The target is a winged helix DNA-binding domain-containing protein from Candidatus Marsarchaeota group 2.

Target sequence: MSERVKIRLYILLTLYVYRELSFMGIYKILNGRFKLTKGRLDYHLKQLCQEGLLTYRKSFPFLDGSRVKYRITQKGIDEITEIRNMIEVHIGDFDNEH

Starting antibody Fv, numbered sequentially along each chain: VH: QVQLQESGAEVMKPGASVKISCKATGYVFTLYFMEWVKQRPGHGLEWIGEINPLFGHPYYNEKFKGKATFTADTSSNTAYMQLSSLTSEDSAVYYCARLSSGLNYWGQGTTLTVSS VL: DIELTQSPATLSVTPGDSVSLSCRASQSILDQLHWYQQKSHESPRLLIKYASELASGIPSRFSGSGSGTDFTLSINSVETEDFGMYFCQQSLQFPFTFGGGTKLEIK

The predicted pose of the binder on its target:
């Protein structure tokens, strides 16, 4: 699995759990797992928004200095749900064999 | 086969509270968000909000904050919506619906009548 | 809130006619638009997901098109079982919102 695909998946999973985060919120969570520049993260977030997997809104100024909040869309949730459903089906097949 | 079974019709007095249940069968309950929708004659369909049953995280339409409360019980695969401080404006049919590529499965609806 | 405007409000047709129903969004929702059918005394049923994808078990006479702000549900050769209400719904942003509906009725 390419690093691009892993970073993308972790962004979606992070926003699936938290639902909405600022740019810096995402950066701090992912930077602990990946060596990401802010420019690389910005690129991935823009791509995910173009694909309709994320959306964003302008946040009034504040807390962490970020003016943009990102949210996972239904389409983004669908991508994660399909992956998780495949895992659950596979685990179920394993249990039946044992 | 996916099924969402809601609790039965309710007749309530103003100021009371009611709790509507939605029992899910035929799929992994914690894998999909559960949505709640209100339908009144002449007012169409209104999204109340959703809950992530895996984490118990609800999100409410601002219009329904303070009115609706969502919970989920993963041991019984049942989602709940409580409506508080009932008024005649709360008289409606209430649906639960599973979120996956749209609202792809719906409960049968729970009719709530609020009258004095 | 993203407002969805459906037109016409009522569409009277004879079985065998082909029809188109319109849904317009107050701002771009990309392809995050879904269509539902609701017959009298029934729950809504998903027809079209993501503007143009046919939902499971839905007859091929139903189709959807559009993106951005203008969306169309088409029924090729209406059957008697198709009469009822049709709603569009957007899922790009919270709160999710529904159109006011189009009633498809027998002429």
């Amino acid at each position: 699995m390419s690093e691009r695909v892993k970073i993308r998946l972790y962004i979606l999973l992070t926003l699936y759990v938290y639902r909405e985060l600022s740019f810096m919120g995402i950066y701090k969570i992912l930077n602990g797992r990946f060596k990401l520049t802010k420019g690389r993260l910005d690129y991935h977030l823009k791509q995910l928004c173009q694909e309709g997997l994320l959306t964003y809104r302008k946040s009034f100024p504040f807390l962490d200095g970020s003016r943009v909040k990102y949210r996972i869309t239904q389409k983004g949730i669908d991508e994660i749900t399909e992956i998780r459903n495949m895992i659950e089906v596979h685990i179920g097949d394993f249990d039946n064999e044992h | 086969q996916v099924q969402l079974q809601e609790s039965g019709a309710e007749v309530m007095k103003p100021g009371a509270s009611v709790k509507i249940s939605c029992k899910a069968t035929g799929y992994v309950f914690t894998l999909y968000f559960m949505e709640w929708v209100k339908q009144r004659p002449g007012h169409g369909l209104e999204w109340i909000g959703e809950i992530n049953p895996l984490f118990g995280h609800p999100y409410y339409n601002e219009k329904f904050k303070g009115k609706a409360t969502f919970t989920a019980d993963t041991s019984s695969n049942t989602a709940y919506m409580q409506l508080s401080s009932l008024t005649s404006e709360d008289s409606a049919v209430y649906y639960c619906a599973r979120l996956s590529s749209g609202l792809n499965y719906w409960g049968q609806g729970t009719t709530l009548t609020v009258s004095s | 809130d993203i407002e969805l405007t459906q037109s016409p409000a009522t569409l009277s047709v004879t079985p065998g006619d082909s029809v188109s129903l319109s849904c317009r969004a107050s701002q771009s929702i990309l392809d995050q638009l879904h269509w539902y059918q609701q017959k009298s005394h029934e729950s809504p049923r998903l027809l079209i997901k993501y503007a143009s994808e046919l939902a499971s078990g839905i007859p091929s006479r139903f189709s959807g098109s559009g993106s951005g702000t203008d969306f169309t549900l088409s029924i090729n050769s209406v059957e008697t079982e198709d009469f009822g209400m049709y709603f569009c719904q957007q899922s790009l942003q919270f709160p999710f919102t529904f159109g006011g509906g189009t009633k498809l009725e027998i002429k």

All structures and effects described here come from computation, and none has been measured in an experiment.

Round 1 changes S to N at VH position 101, and predicted affinity rises. In CDR-H3, serine hydrogen-bonds to target D78 through both backbone and side chain, whereas asparagine keeps only the backbone bond. Elsewhere, the VH T30 backbone gains a bond to target R84, and VH Y59 stops packing against target R71. The local contacts don't explain the gain, which may reflect a small shift in docking. VH N101 carries forward.

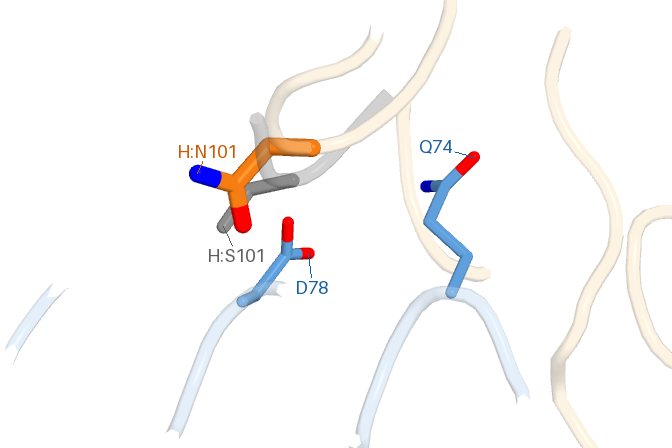
S to N at VH position 101 beside target Q74 and D78, with the old side chain gray, the new one orange and target residues blue. Dashes in these pictures mark polar contacts in a single prediction; some don't hold up in repeat predictions, and the text doesn't count them.

Round 2 changes S to R at VL position 91, and predicted affinity falls sharply. This CDR-L3 serine rests against target Q74. The variant has no reliable docking, but arginine is plausibly too long for the space.

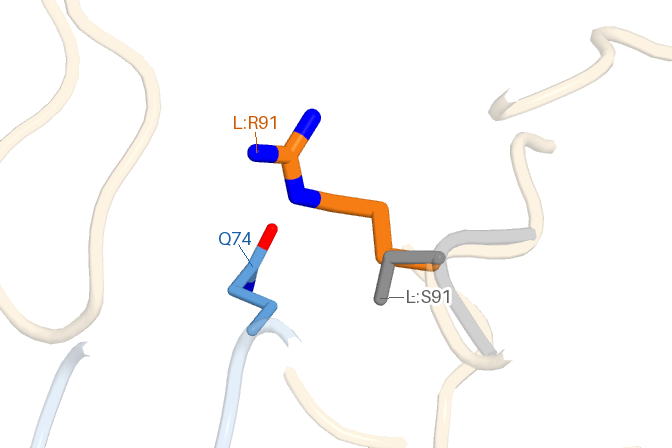
S to R at VL position 91, overlaid on the earlier pose, with target Q74.

Round 3 combines N to H at VH position 52, G to D at VH position 102 and S to G at VL position 91. Predicted affinity falls far below the running best. VH N52 only grazes target Y16, while VH G102 lightly touches target Q74 and VL S91 packs against it. The new contacts are uncertain, and no single change can be blamed.

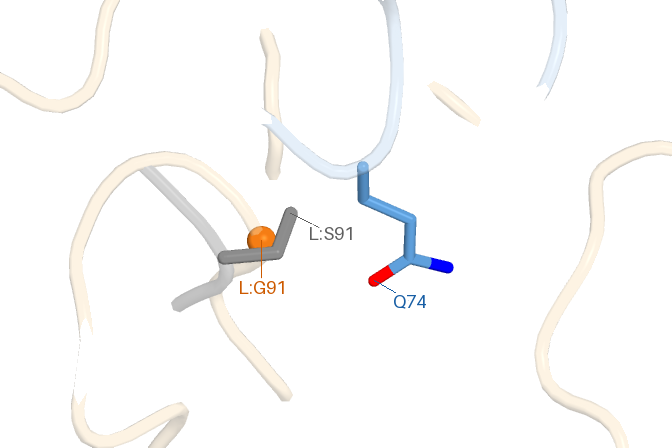
S to G at VL position 91, with target Q74.

In round 4, G to N at VH position 102 makes predicted affinity fall. Glycine just brushes target Q74, and the asparagine variant cannot be placed with confidence. CDR-H3 may need glycine's small size or backbone freedom here.

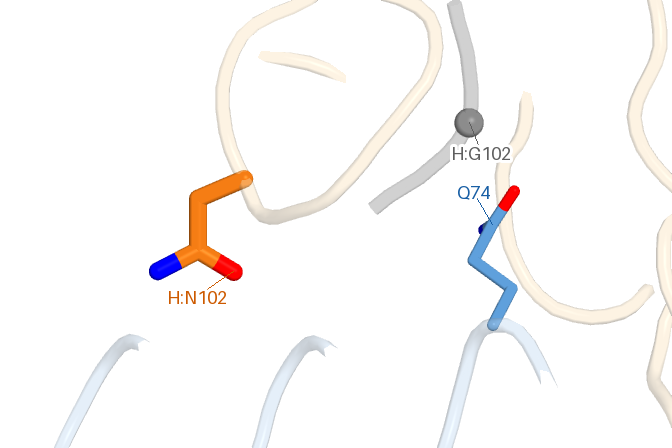
G to N at VH position 102, overlaid on the earlier pose, with target Q74.

Round 5 tries N to I at VH position 101, with a steep fall in predicted affinity. Isoleucine could in principle keep the backbone bond to target D78, yet no dependable complex emerges. Since serine and asparagine both fit, a branched hydrocarbon probably suits this acidic neighbor or the loop's shape poorly.

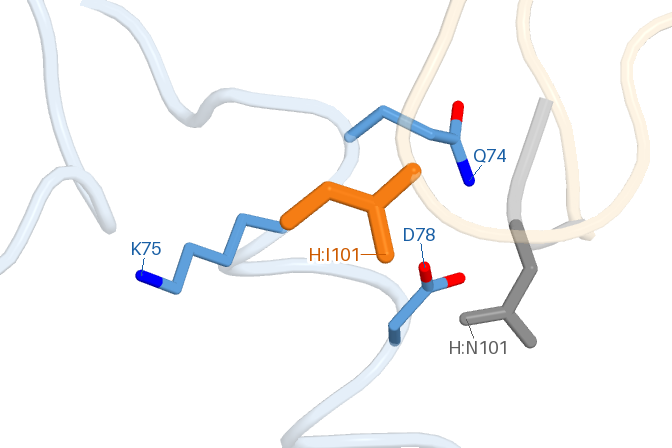
N to I at VH position 101, with target Q74, K75 and D78.

Round 6 changes L to D at VH position 31, and predicted affinity falls a long way. The CDR-H1 leucine lies against target R84. Aspartate might look like a natural partner for arginine, but it yields no trustworthy pose. The useful contact is probably nonpolar packing along the arginine side chain.

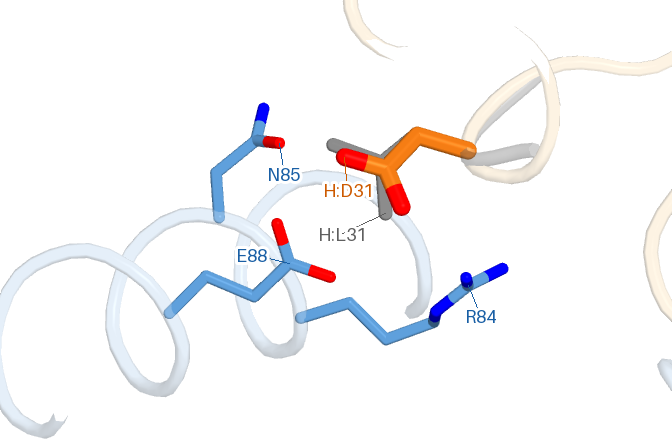
L to D at VH position 31, overlaid on the earlier pose, with target R84, N85 and E88.

Round 7, F to I at VH position 33, leaves predicted affinity about level. Phenylalanine reaches target Y16, R19 and I77, while isoleucine keeps only I77. A new backbone hydrogen bond from VL F94 to target R71 may offset the loss, or I77 may be the contact that matters most. The running best keeps phenylalanine.

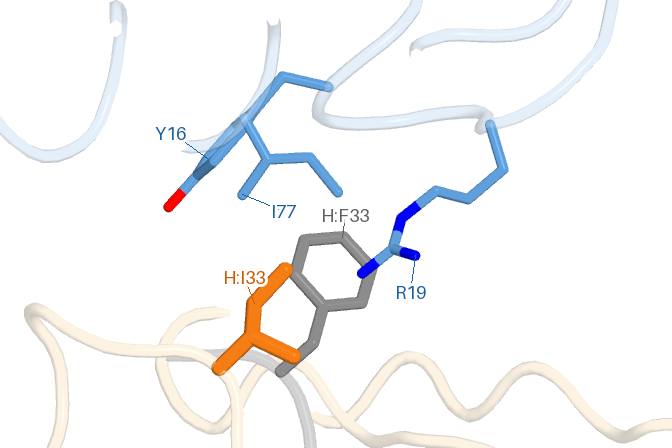
F to I at VH position 33, with target Y16, R19 and I77.

Round 8 brings V to R at VH position 28, L to N at VH position 31 and Q to M at VL position 32. Predicted affinity falls. VH V28 barely reaches target E88, and VL Q32 skims target G52 and T73 to K75. Removing the leucine that leans on target R84 is a plausible cause, as in round 6, but the changes are confounded and the new pose is unclear.

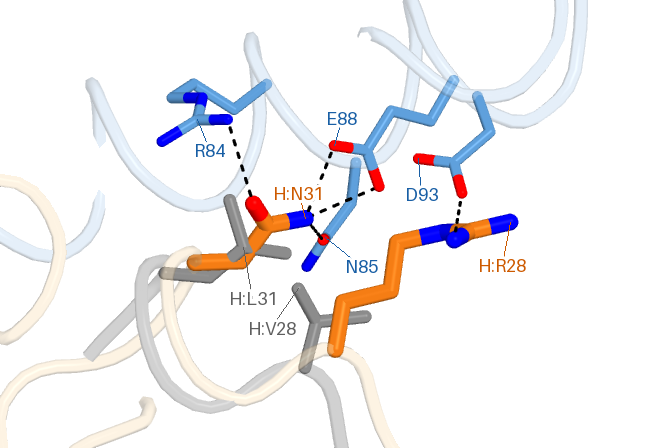
L to N at VH position 31 and V to R at VH position 28, with target R84, N85, E88 and D93.

Round 9 changes VL alone: D to S at position 31, Y to F at position 50 and S to D at position 91. Predicted affinity falls heavily. This removes the charge that pairs with target K75 and the hydroxyl available to target D78, and puts an acid where serine meets target Q74. Any of these could hurt, and there is no reliable complex to inspect.

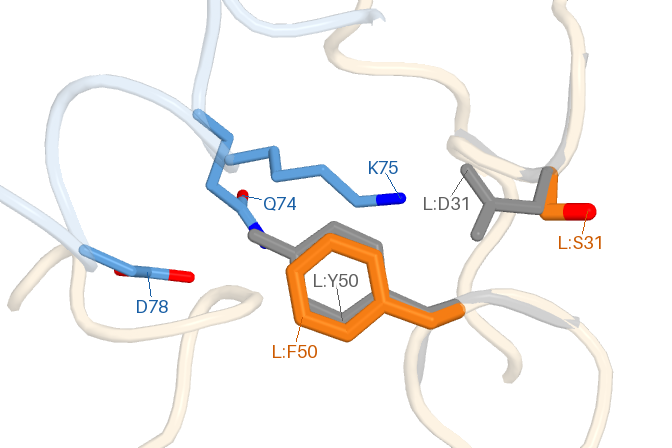
Y to F at VL position 50 and D to S at VL position 31, overlaid on the earlier pose, with target Q74, K75 and D78.

Round 10 changes VH alone: F to Y at position 33, F to M at position 55 and Y to K at position 59. The fall in predicted affinity is large. The original rings cover target Y16, V17, R19 and I77, and their replacements cannot be located confidently. Lysine beside target R19 could be repelled, although that effect is not isolated.

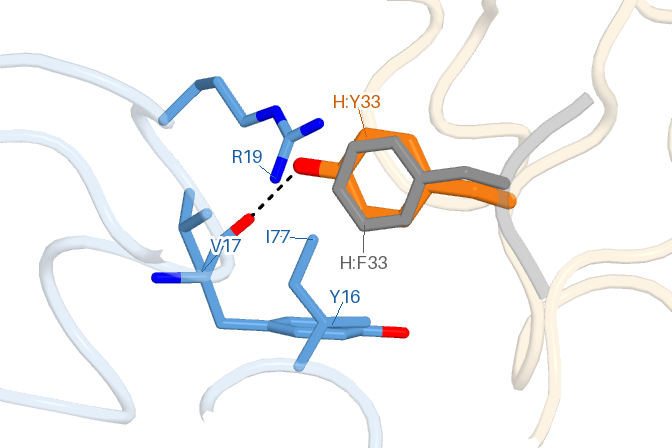
F to Y at VH position 33, with target Y16, V17, R19 and I77.

In round 11, G to Y at VH position 102 makes predicted affinity fall steeply. Again the docking is unresolved. Tyrosine costs more than asparagine, which fits the idea of little room near target Q74.

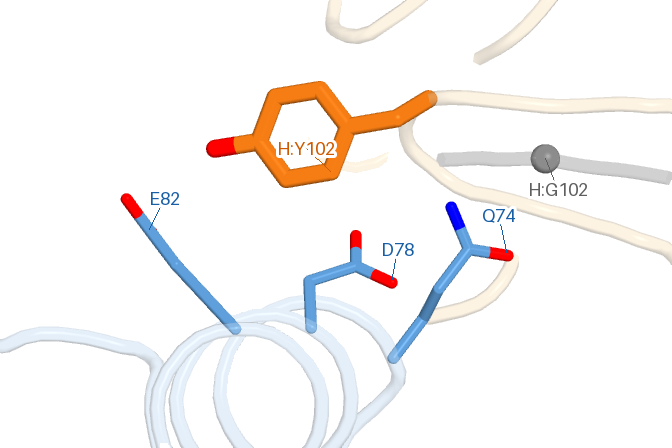
G to Y at VH position 102, overlaid on the earlier pose, with target Q74, D78 and E82.

Round 12 changes S to F at VH position 100, and predicted affinity rises sharply. Serine hardly touches target D78, whereas phenylalanine lies against T81 and E82 on the same helix. VH Y32 also gains a hydrogen bond to target N85. The ring seems to cover helix surface that serine cannot reach, since even polar residues offer carbon atoms for packing. VH F100 joins the running best.

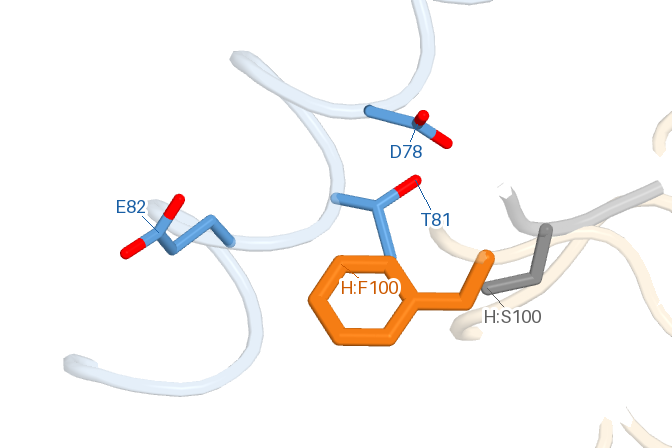
S to F at VH position 100, with target D78, T81 and E82.

Round 13 alters CDR-H2 of VH: F to L at position 55, H to Q at position 57 and Y to D at position 59. Predicted affinity rises. Leucine keeps the packing against target V17. Position 57 trades a hydrogen bond to the V17 backbone for one from its own backbone to target R19. Aspartate still lies against R19 and adds salt bridges to it and to target R71.

Elsewhere, VH F33 gains packing against target R19, and VH E35 and E50 gain hydrogen bonds to target Q74. Charge pairing is an appealing explanation, but the credit belongs to the whole set, which carries forward.

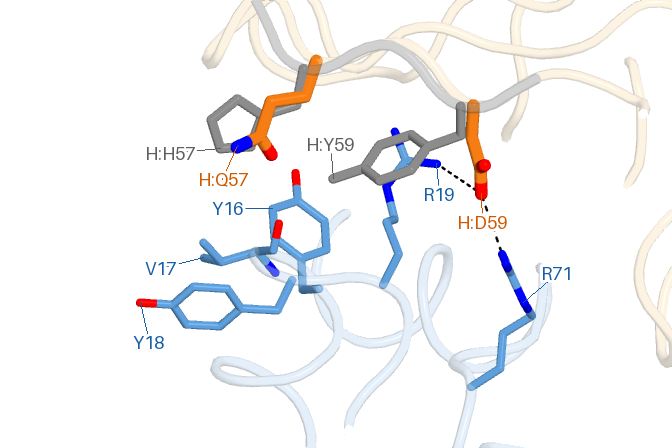
Y to D at VH position 59 and H to Q at VH position 57, with target Y16, V17, Y18, R19 and R71.

Round 14 tries L to Y at VH position 99, and predicted affinity falls sharply. Leucine contacts target Q74 and I77, while tyrosine keeps only Q74. Hydrogen bonds appear to target Y16 and the V17 backbone, but those from VH Y32 to target N85 and VH E35 to target Q74 vanish, as does VH L55's packing. The larger ring probably pushes the interface out of register.

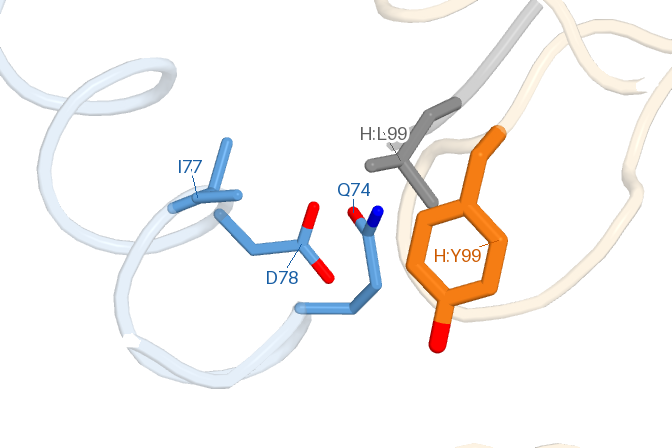
L to Y at VH position 99, with target Q74, I77 and D78.

With I to V at VH position 51 in round 15, predicted affinity is essentially unchanged. Both residues only graze target R19, so trimming a carbon apparently matters little. Isoleucine stays.

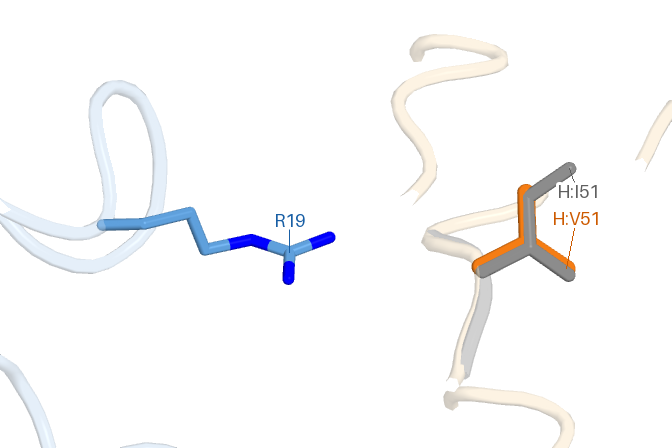
I to V at VH position 51, with target R19.

Round 16, N to R at VH position 52, brings a large fall in predicted affinity. Asparagine lightly touches target Y16 and R19, while arginine packs against Y16 and bonds to its backbone. However, VH E50 loses its bond to target Q74, and VH L55 and VL L92 lose their packing against target V17 and T55, respectively. The local gain appears to cost the wider fit.

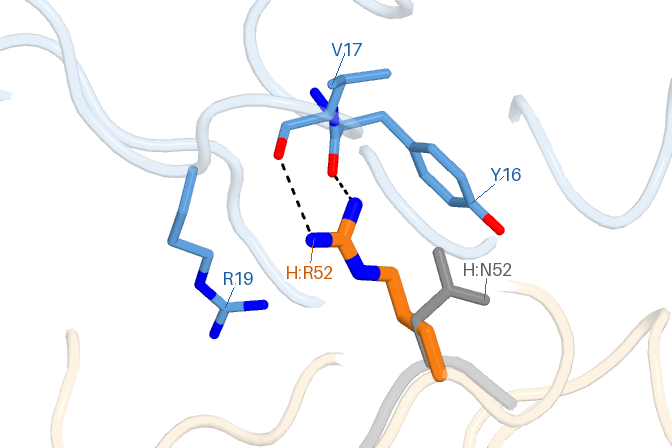
N to R at VH position 52, with target Y16, V17 and R19.

Round 17 combines D to Y at VH position 59, F to Y at VH position 100 and Q to N at VL position 32. Predicted affinity falls steeply. Position 59 loses its salt bridges, and the ring at 100 shifts from target T81 and E82 to D78 and T81. The shorter VL N32 loses the bond to the target G52 backbone and scarcely reaches K75. Hydrogen bonds from VH Y32 and E35 also go, so the cost may be shared.

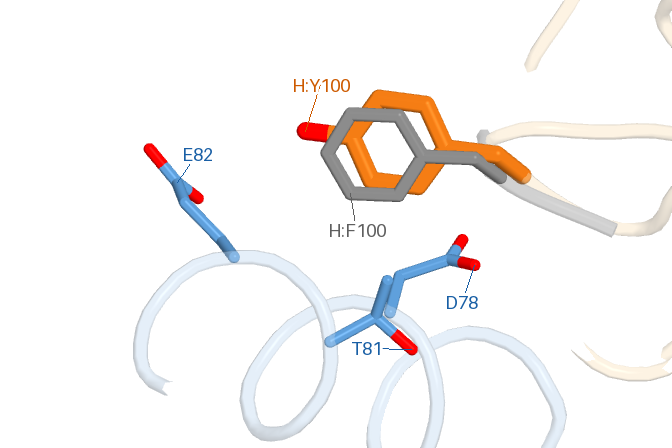
F to Y at VH position 100, with target D78, T81 and E82.

Round 18 brings V to N at VH position 28, F to R at VH position 100 and Q to H at VL position 89. Predicted affinity falls far, and the binding geometry becomes uncertain. VH V28 has no steady contact and VL Q89 only brushes target Q74, so losing the ring against target T81 and E82 is the likeliest cause, though unproven.

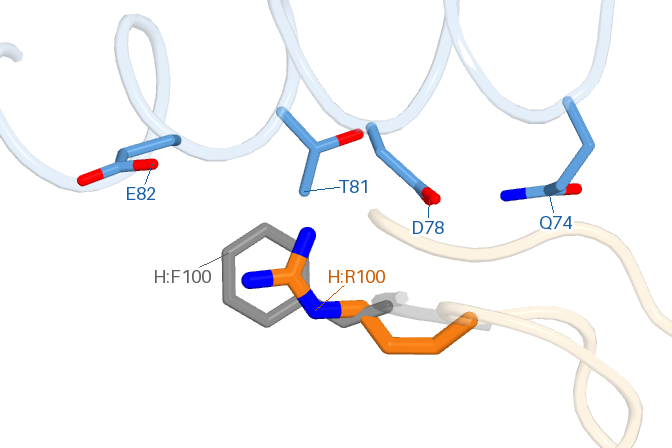
F to R at VH position 100, with target Q74, D78, T81 and E82.

The best design overall comes from round 13, with VH L55, Q57, D59, F100 and N101 and an unchanged VL. Its predicted affinity is far above that of the start, and its interface is modelled with confidence.

Final sequence: VH: QVQLQESGAEVMKPGASVKISCKATGYVFTLYFMEWVKQRPGHGLEWIGEINPLLGQPDYNEKFKGKATFTADTSSNTAYMQLSSLTSEDSAVYYCARLFNGLNYWGQGTTLTVSS VL: DIELTQSPATLSVTPGDSVSLSCRASQSILDQLHWYQQKSHESPRLLIKYASELASGIPSRFSGSGSGTDFTLSINSVETEDFGMYFCQQSLQFPFTFGGGTKLEIK

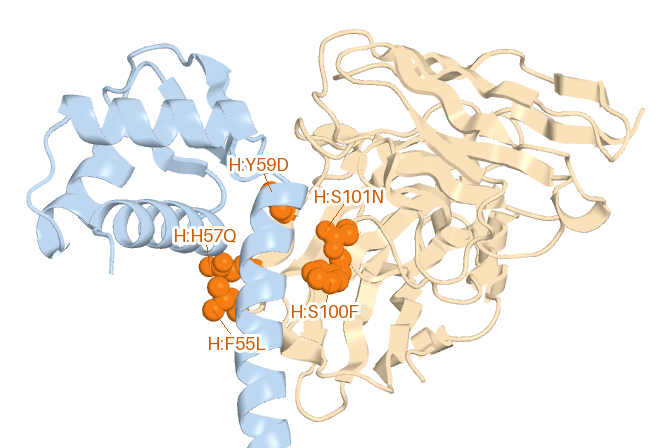
The final complex, with the target pale blue, the binder pale orange and side chains that differ from the start as orange spheres.

Along the target helix from Q74 to E88, the predictions favor nonpolar packing from VH L31, L99 and especially F100, with asparagine at VH 101 beside target D78. Target Q74 is enclosed by VH E35, E50 and L99 and VL S91 and F96. VL Q32 and Y50 hold target K75 and bond to G52 and D78, respectively. At the neighboring patch, the favored design sets the acidic VH E50 and D59 against target R19, with D59 also reaching R71, and the hydrophobic VH F33 and L55 over target Y16, V17 and I77.

The predictions disfavor extra bulk at VH 52, VH 99 and VL 91, replacing VH G102, and isoleucine at VH 101. They also argue against giving up packing merely because an opposite charge is nearby: aspartate fares badly at VH 31, whereas at VH 59 it keeps the packing and adds salt bridges.